# Tuning a minibinder against coenzyme PQQ synthesis protein D

The target is coenzyme PQQ synthesis protein D from Nitrososphaerota, in a sequence that may represent one domain of the protein.

Target sequence: MRLFRRRRPQLPTVSLEEALKMIPVKNPNTESTTTASGEMSVRLRMPRPRGVLQRLLPVPEFRTFILDKVGGFVWENIDGERNVREIANLLVRSFKMTREEAEISLLRYLQMLSTRGLIYLRVEMNREEDQRLNQRG

Starting binder: STKYIGSNGPERERLLEILDILEEKVEKDKSISKELKKEIAEEIEEYRNELKGPKEEFEKREAAKQ

Backbone model:
């Protein structure tokens, strides 16, 4: 069994203040439903090969992710307009979390969703930040 | 300026790796006709482009809303 060495650097190119200004946006190929238990099922549509390749490489049409109650709440409040700070404020009001707890856990959660291809993070950059980011990547 | 941070996901990345392997195996398989090899290669390239495209397509769509 492999040891768990999952340390993900928190947005190594941005400060906390810059990260809180980011705006999460759902991948348009996702669909979601809420279960009776309050969990949320999110499906990501996968492109499938056509023709002969389809028989050689069977690909499921969807990848399904189950979000718990807090994760589903976050997902429901991703509207492409609210930034991370605004979603964290909703978490503080809706759950018994400190502000620091909400901000840190939300950023980690959004990073995980982004890595899975479920969301993108929109960043508004001034000229200096734009040049710095372009040089690195 | 507006930037979008994110990935197409590990499943798409894995499929791209599998396509590289499949393309090589098909090319080397002498039991496959030249016509069928060409058809499969074209389908692989089309699918490769679909796998690489969702972030680019999303960014184009968001820019068009401006």
């Amino acid at each position: 069994m492999r040891l768990f060495r999952r340390r993900r650097p928190q947005l190594p190119t941005v400060s906390l203040e810059e990260a809180l200004k980011m705006i999460p946006v759902k991948n348009p190929n996702t669909e979601s439903t809420t279960t009776a238990s309050g969990e949320m099922s999110v499906r990501l549509r996968m492109p499938r090969p056509r023709g002969v390749l389809q028989r050689l490489l069977p690909v499921p049409e969807f990848r399904t992710f189950i979000l718990d109650k807090v994760g589903g709440f976050v997902w429901e409040n991703i509207d492409g307009e609210r930034n991370v700070r605004e979603i964290a404020n909703l978490l503080v009001r809706s759950f018994k979390m400190t502000r620091e707890e909400a901000e840190i856990s939300l950023l980690r959660y959004l990073q995980m969703l982004s890595t899975r291809g479920l969301i993108y993070l929109r960043v508004e950059m001034n000229r200096e930040e734009d040049q710095r980011l372009n040089q690195r990547g | 300026s507006t930037k979008y941070i994110g990935s197409n996901g590990p499943e798409r990345e894995r499929l791209l790796e599998i396509l590289d392997i499949l393309e090589e195996k098909v090319e080397k398989d002498k039991s496959i006709s030249k016509e069928l090899k060409k058809e499969i290669a074209e389908e692989i390239e089309e699918y490769r482009n679909e796998l690489k495209g969702p972030k680019e397509e999303f960014e184009k769509r968001e820019a068009a809303k401006q």

The site has two main parts. One is a target strand running from Y120 to M125, with V25 and P28 nearby. The other is a largely hydrophobic stretch from M46 to V59. The 66-residue binder starts with its N-terminal strand paired to the first and its two helices against the second.

Every structure here is computed, and every change in binding reflects how a prediction model rates the interface, with nothing measured. Each step makes substitutions in the current lead, the best binder so far.

## K to H at position 3, Y to F at position 47

What do a histidine in the strand and a phenylalanine in the second helix do? Predicted affinity hardly changes, so the starting design stays. H3 keeps its backbone pairing but loses the salt bridge to target D130 and the hydrogen bond to N134. F47 gives up a hydrogen bond to the backbone of target P47, yet still lies against P47, R48, P49, L53 and L57, and reaches V59. The ring may matter more than its hydroxyl.

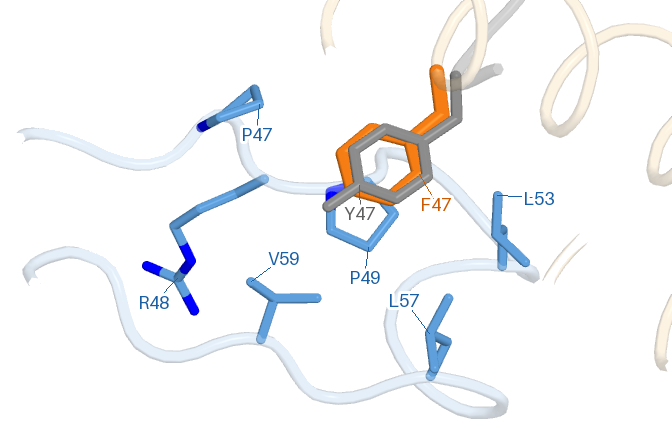
Y to F at position 47 beside target P47, P49, L53 and V59, with the old side chain gray, the new one orange and target residues blue. Dashes in these pictures mark polar contacts in a single prediction; the text counts only contacts that most of the models share.

## Y to I at position 4, I to V at position 5

How do these β-branched residues fare in the strand? They score level with the current lead and are not kept. I4 touches target Y120 as well as R122, while the shorter V5 loses V123 but keeps its backbone bond to L121. Binder E62 also gains a salt bridge to target R122, so gains and losses may cancel.

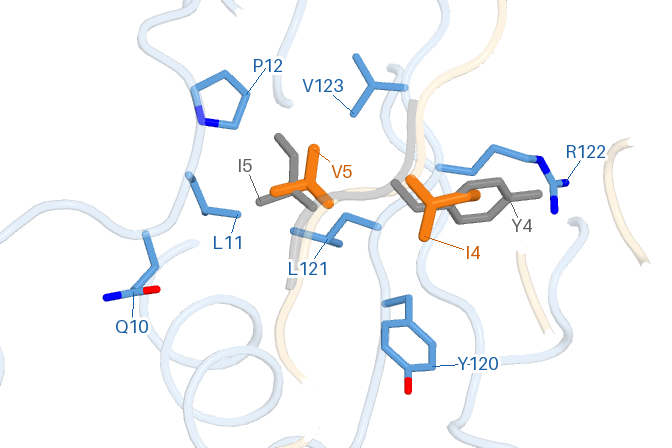
Y to I at position 4 and I to V at position 5, with target Y120 through V123.

## E to G at position 39, F to E at position 58

What follows from putting glycine and glutamate in the second helix? The pair is expected to reduce affinity and is dropped. F58 covers target V25, P28 and Y120, whereas E58 only grazes V25, and a charge is a poor match for that nonpolar patch. Glycine may also loosen the helix: neighboring binder I40 loses target V52 and L56.

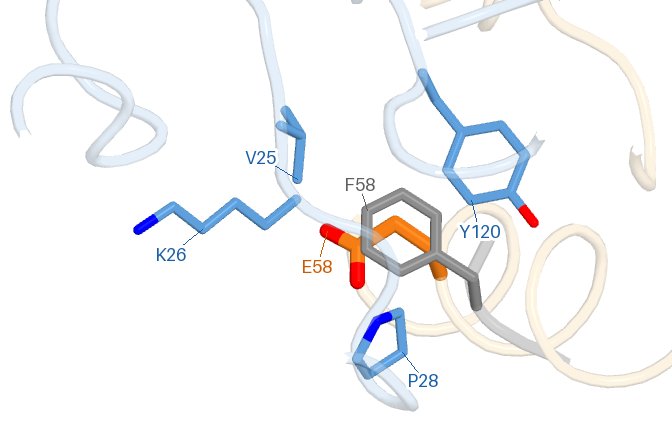
F to E at position 58, with target V25, P28 and Y120.

## R to H at position 12, E to D at position 43

And a shorter side chain in each helix? This variant is a better predicted binder and becomes the current lead. H12 adds target M46 to the P47 contact that arginine makes. D43 has less contact with target G51 and V52 but still hydrogen-bonds to the backbone of V52 and L53, as suits a carboxylate near the start of a helix. Binder E39 also settles against target V52. This step cannot divide the credit.

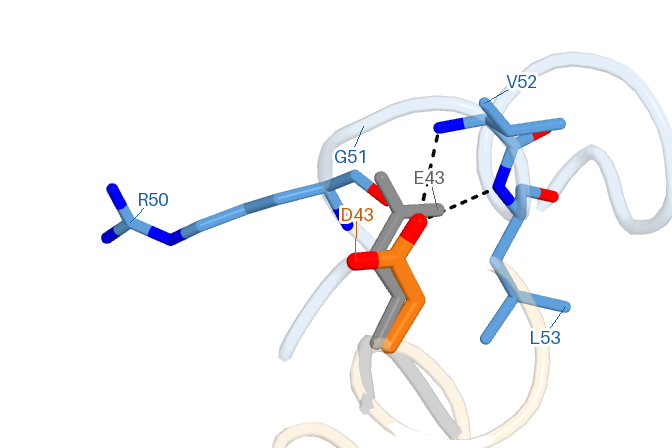
E to D at position 43, with target R50 through L53.

## P to I at position 10, Y to A at position 47

What about isoleucine and alanine at these helical positions? The result scores far below the current lead. A47 merely brushes target L53, giving up the tyrosine's broad contact from P47 to L57, which is the likeliest cause. I10 also trades contact with target R116 for a backbone bond to T115, and binder S7 and E50 lose polar contacts.

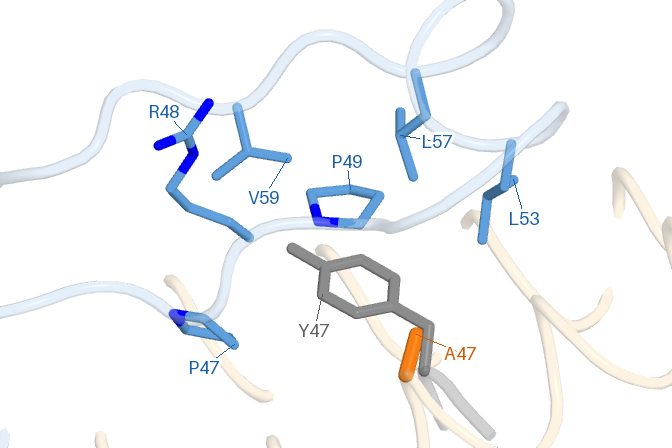
Y to A at position 47, with target P47, P49, L53 and L57.

## Y to Q at position 4, K to V at position 55

Do glutamine and valine suit these spots? Together they are computed to be unfavorable. Both touch target Y120, as their predecessors do, but Q4 loses R122. Binder T2 loses its hydrogen bond to target E124, and binder K65 comes close to target R122, where like charges may repel.

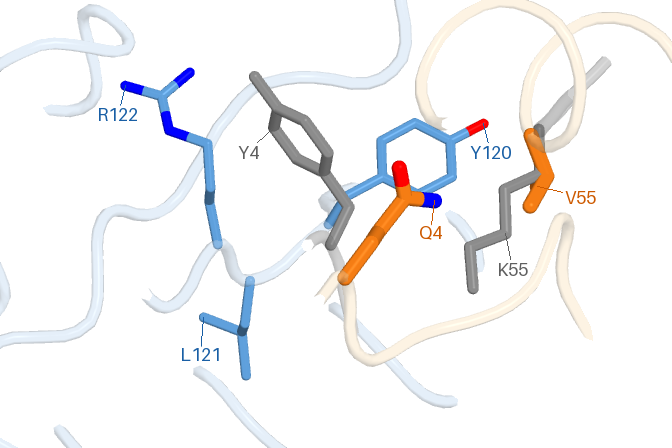
Y to Q at position 4 and K to V at position 55, with target Y120 through R122.

## S to M at position 1, K to R at position 3

How does the N-terminus respond to larger side chains? Predicted binding is essentially unchanged, and the current lead stands. M1 rests against target D130 instead of hydrogen-bonding to it, while R3 keeps the D130 salt bridge but loses N134. The backbone bonds to target M125 and V123 survive, which may explain the tolerance.

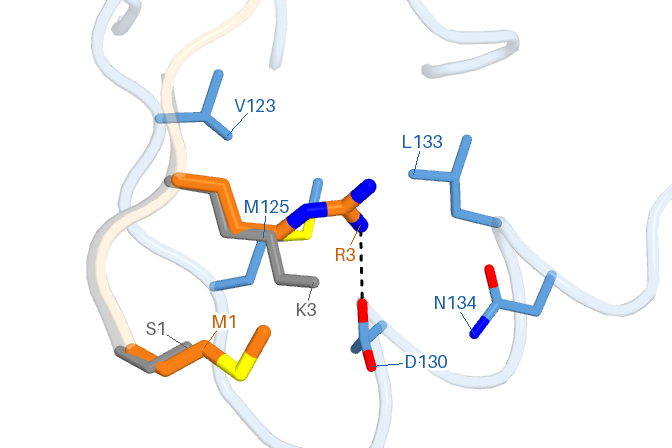
S to M at position 1 and K to R at position 3, with target V123, M125 and D130.

## S to Y at position 7, E to Q at position 50

What comes of an aromatic in the loop and one less acid? The variant scores about the same and is set aside. Y7 swaps serine's hydrogen bond to target T115 for contact with target P9, Q10 and T115, including a bond to the Q10 backbone. Q50 loses the salt bridge to target R50. Either the changes offset each other or neither matters much.

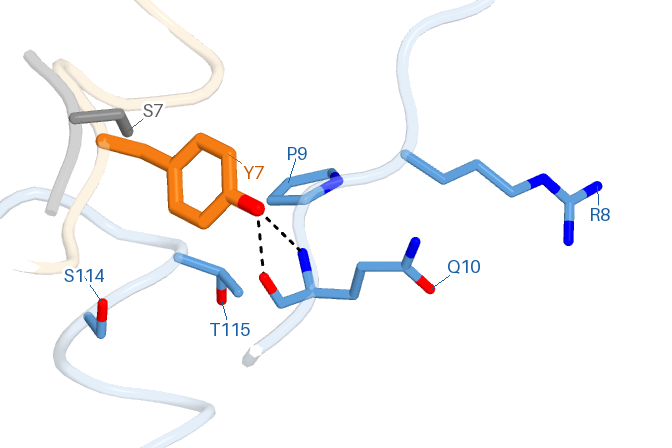
S to Y at position 7, with target P9, Q10 and T115.

## E to L at position 50, P to G at position 54

How do leucine and glycine fare along the second helix? They are expected to enhance affinity, and both enter the current lead. The contacts don't explain why: L50 gives up the salt bridge to target R50 and only skims P47 and R48, while G54, like the proline, scarcely meets the target. Removing proline might let the helix sit more comfortably, but that is a guess.

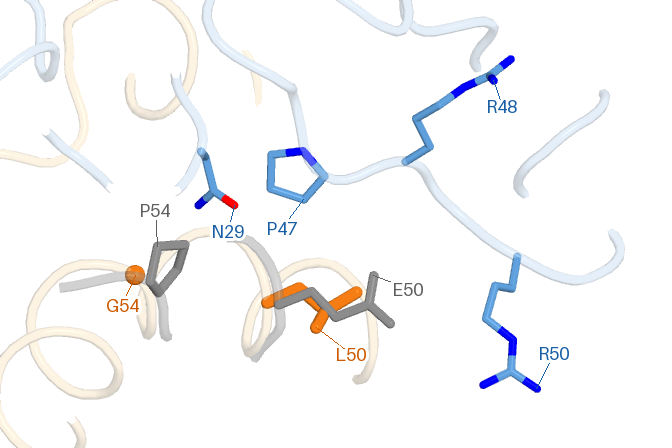
E to L at position 50 and P to G at position 54, with target N29, P47, R48 and R50.

## K to M at position 3, Y to F at position 4

What happens with a more hydrophobic strand? This is a much poorer predicted binder. The binder docks differently, losing its pairing with target V123 and M125. M3 now meets target V70 and S105, and F4 meets Y109. The greasier strand may favor a competing surface.

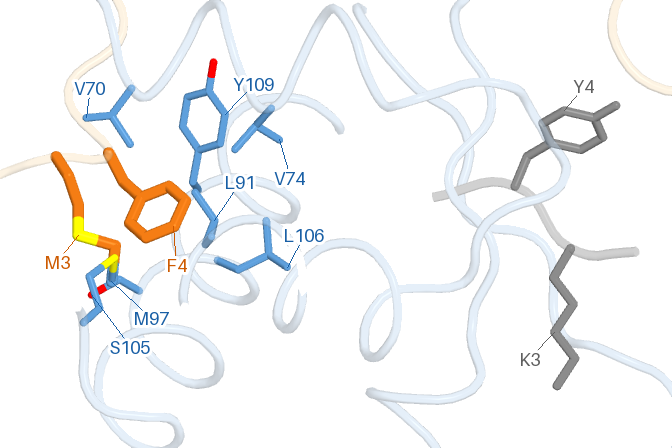
K to M at position 3 and Y to F at position 4, with the old binder overlaid on the new pose near target V70, S105 and Y109.

## T to V at position 2, D to E at position 43

What if valine enters the strand and glutamate returns? Computed affinity holds steady, so neither is adopted. V2 keeps target R122 but, lacking a hydroxyl, loses the bond to E124. E43 makes the same backbone bonds to target V52 and L53 as aspartate, suggesting either acid serves.

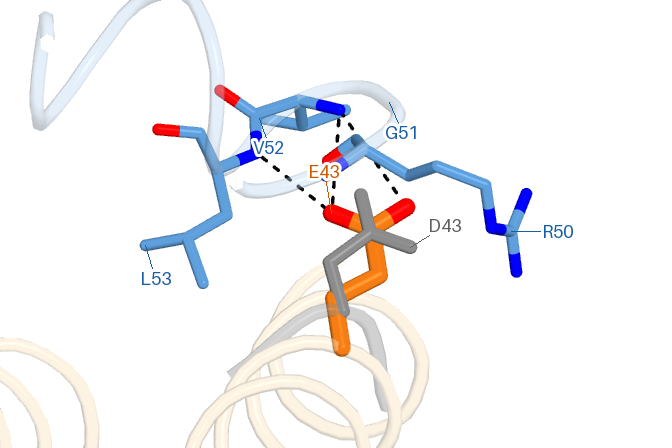
D to E at position 43, with target R50 through L53.

## S to E at position 1, K to Q at position 55

Does a more negative binder behave differently? The prediction shows no real difference, and the current lead remains. E1 keeps the backbone bond to target M125, and Q55 lies against Y120 as lysine does. Neither contact depends on charge.

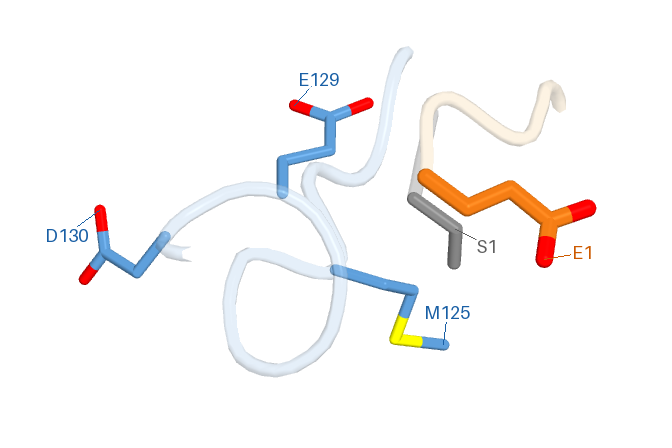
S to E at position 1, with target M125, E129 and D130.

## F to I at position 58, E to H at position 62

How do isoleucine and histidine do near the C-terminus? They score below the current lead. I58 retains target P28 and Y120 but loses V25, and H62 gains contact with R122. As with E58, the missing phenyl ring is a plausible cause, although binder S7 also loses its bond to target T115.

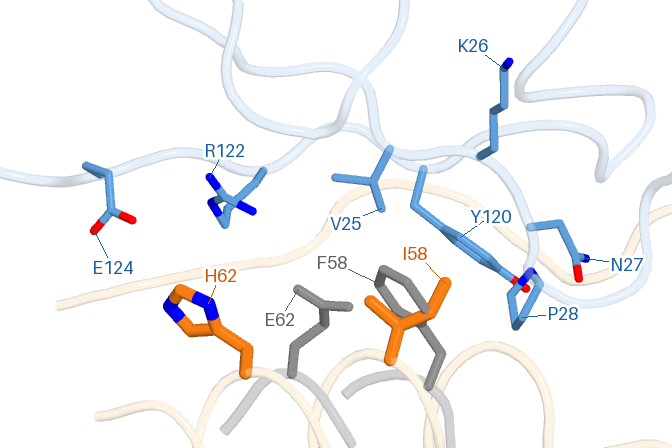
F to I at position 58 and E to H at position 62, with target V25, P28, Y120 and R122.

## D to E at position 43, R to Q at position 61

What does glutamate do when paired with this glutamine? The effect on predicted affinity is negligible, and the pair is left out. E43 again bonds to the backbone of target V52 and L53, and position 61 is only faintly in touch with P28 either way. Since restoring glutamate twice costs little, H12 may account for the earlier gain, though it is never tested alone.

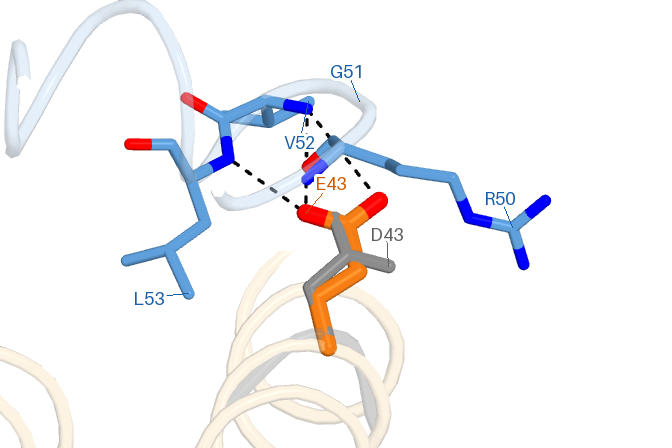
D to E at position 43, with target G51, V52 and L53.

## T to F at position 2, P to L at position 10

What do two larger hydrophobic residues bring? They are computed to be strongly unfavorable. The binder relocates, with F2 among target V70, L91, M97, L106 and Y109, and L10 making a backbone bond to R63. The original pairing with target V123 and M125 is gone. Again, a hydrophobic strand residue may be drawn to that other surface.

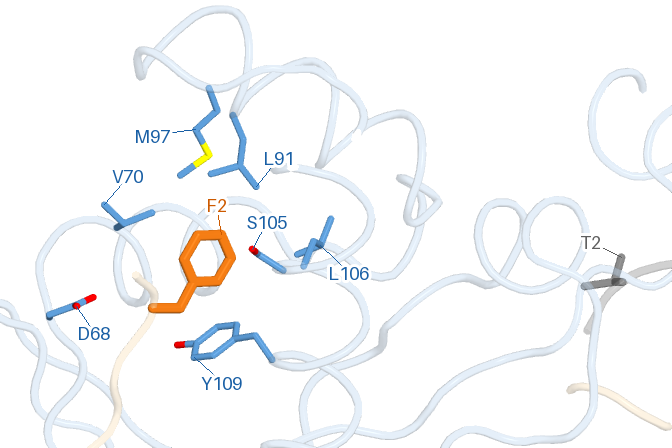
T to F at position 2, with the old binder overlaid on the new pose near target V70, L91, M97 and Y109.

## Y to L at position 4, I to L at position 44

How does leucine fare at both positions? The double substitution is a poorer predicted binder. Local contacts offer little explanation, since L4 touches target Y120 and R122 and L44 keeps L53. The cost may lie elsewhere, as binder T2, S7 and L19 lose contacts with target E124, T115 and L53, respectively.

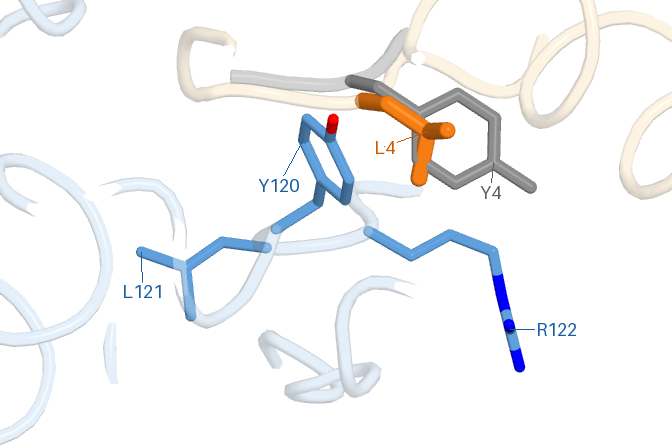
Y to L at position 4, with target Y120 through R122.

## T to S at position 2, K to R at position 3

Do conservative strand substitutions make a difference? They score on a par with the current lead, which stays. S2 keeps the hydrogen bond to target E124, and R3 still pairs with V123 and leans on M125, so the interface is much the same.

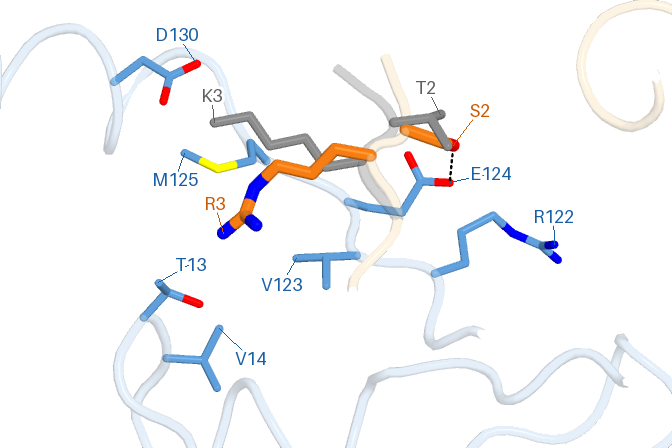
T to S at position 2 and K to R at position 3, with target R122 through M125.

## I to M at position 18, Y to W at position 47

What about a more flexible chain and a larger ring? This combination is expected to reduce affinity, despite added contacts. M18 reaches target L57, and W47 keeps the tyrosine's partners while adding V59. Binder L19 loses target L53, however, so the bulkier ring may disturb the fit of the helices.

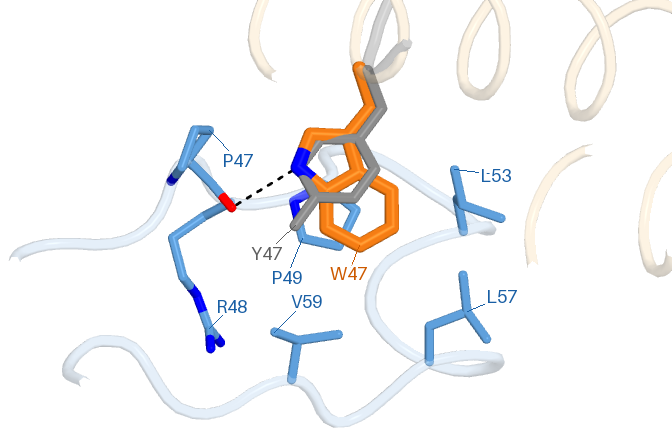
Y to W at position 47, with target P47, P49, L53, L57 and V59.

## Y to R at position 4, L to V at position 15

How do arginine in the strand and valine in the first helix fare? Predicted affinity falls sharply. The binder adopts another position, with R4 finding no stable partner and binder S1 and T2 leaving the target strand. V15 loses target V59 and only brushes L57. Repulsion from target R122 and reduced hydrophobic contact could both contribute.

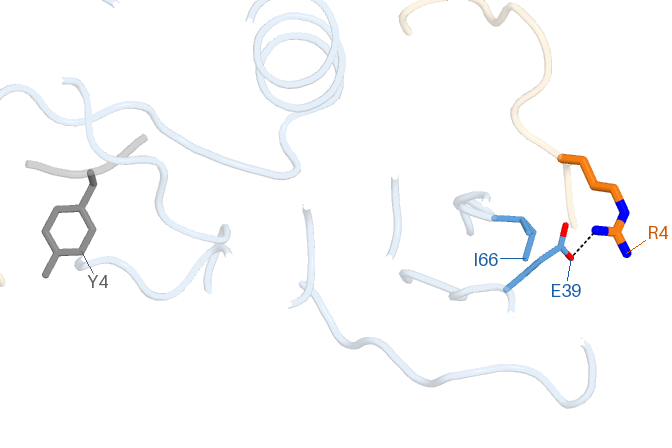
Y to R at position 4, with the old binder overlaid on the new pose near target E39 and I66.

## What this target wants from a binder

The best design carries R to H at position 12, E to D at position 43, E to L at position 50 and P to G at position 54. It scores far above the start, with a confidently predicted interface.

Final binder: STKYIGSNGPEHERLLEILDILEEKVEKDKSISKELKKEIAEDIEEYRNLLKGGKEEFEKREAAKQ

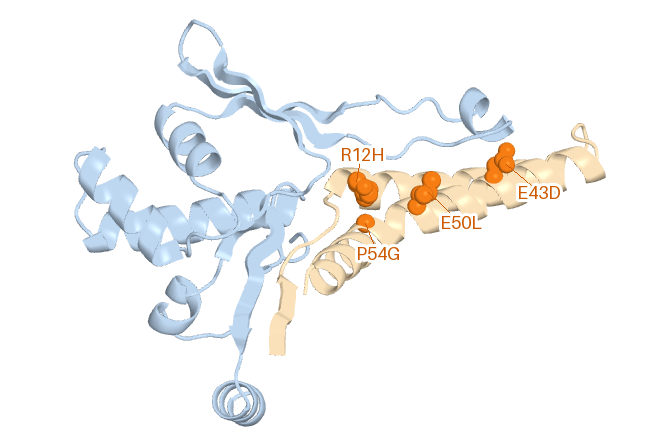
The final complex, with the target pale blue, the binder pale orange and side chains that differ from the start as orange spheres.

The predictions favor a binder strand whose positions 1, 3 and 5 pair through the backbone with target M125, V123 and L121. Position 1 is permissive, position 2 accepts small residues, and position 3 takes K, R or H. Tyrosine is the safest choice at position 4, although isoleucine is tolerated alongside V5.

On the helices, they favor Y or F at position 47 against the target's P47 to L57 stretch, and F at 58 over target V25, P28 and Y120. Binder L15, L19, L36, I40 and I44 supply the surrounding hydrophobic contact. Either acid at 43 can bond to the backbone of target V52 and L53. H12, L50 and G54 are worth keeping, though their individual contributions are unresolved.

The predictions disfavor large hydrophobic residues at positions 2 and 3, arginine at 4, replacing P10, shrinking L15, alanine or tryptophan at 47, and losing the ring at 58. Each of these warnings comes from paired substitutions, so the blame remains an inference.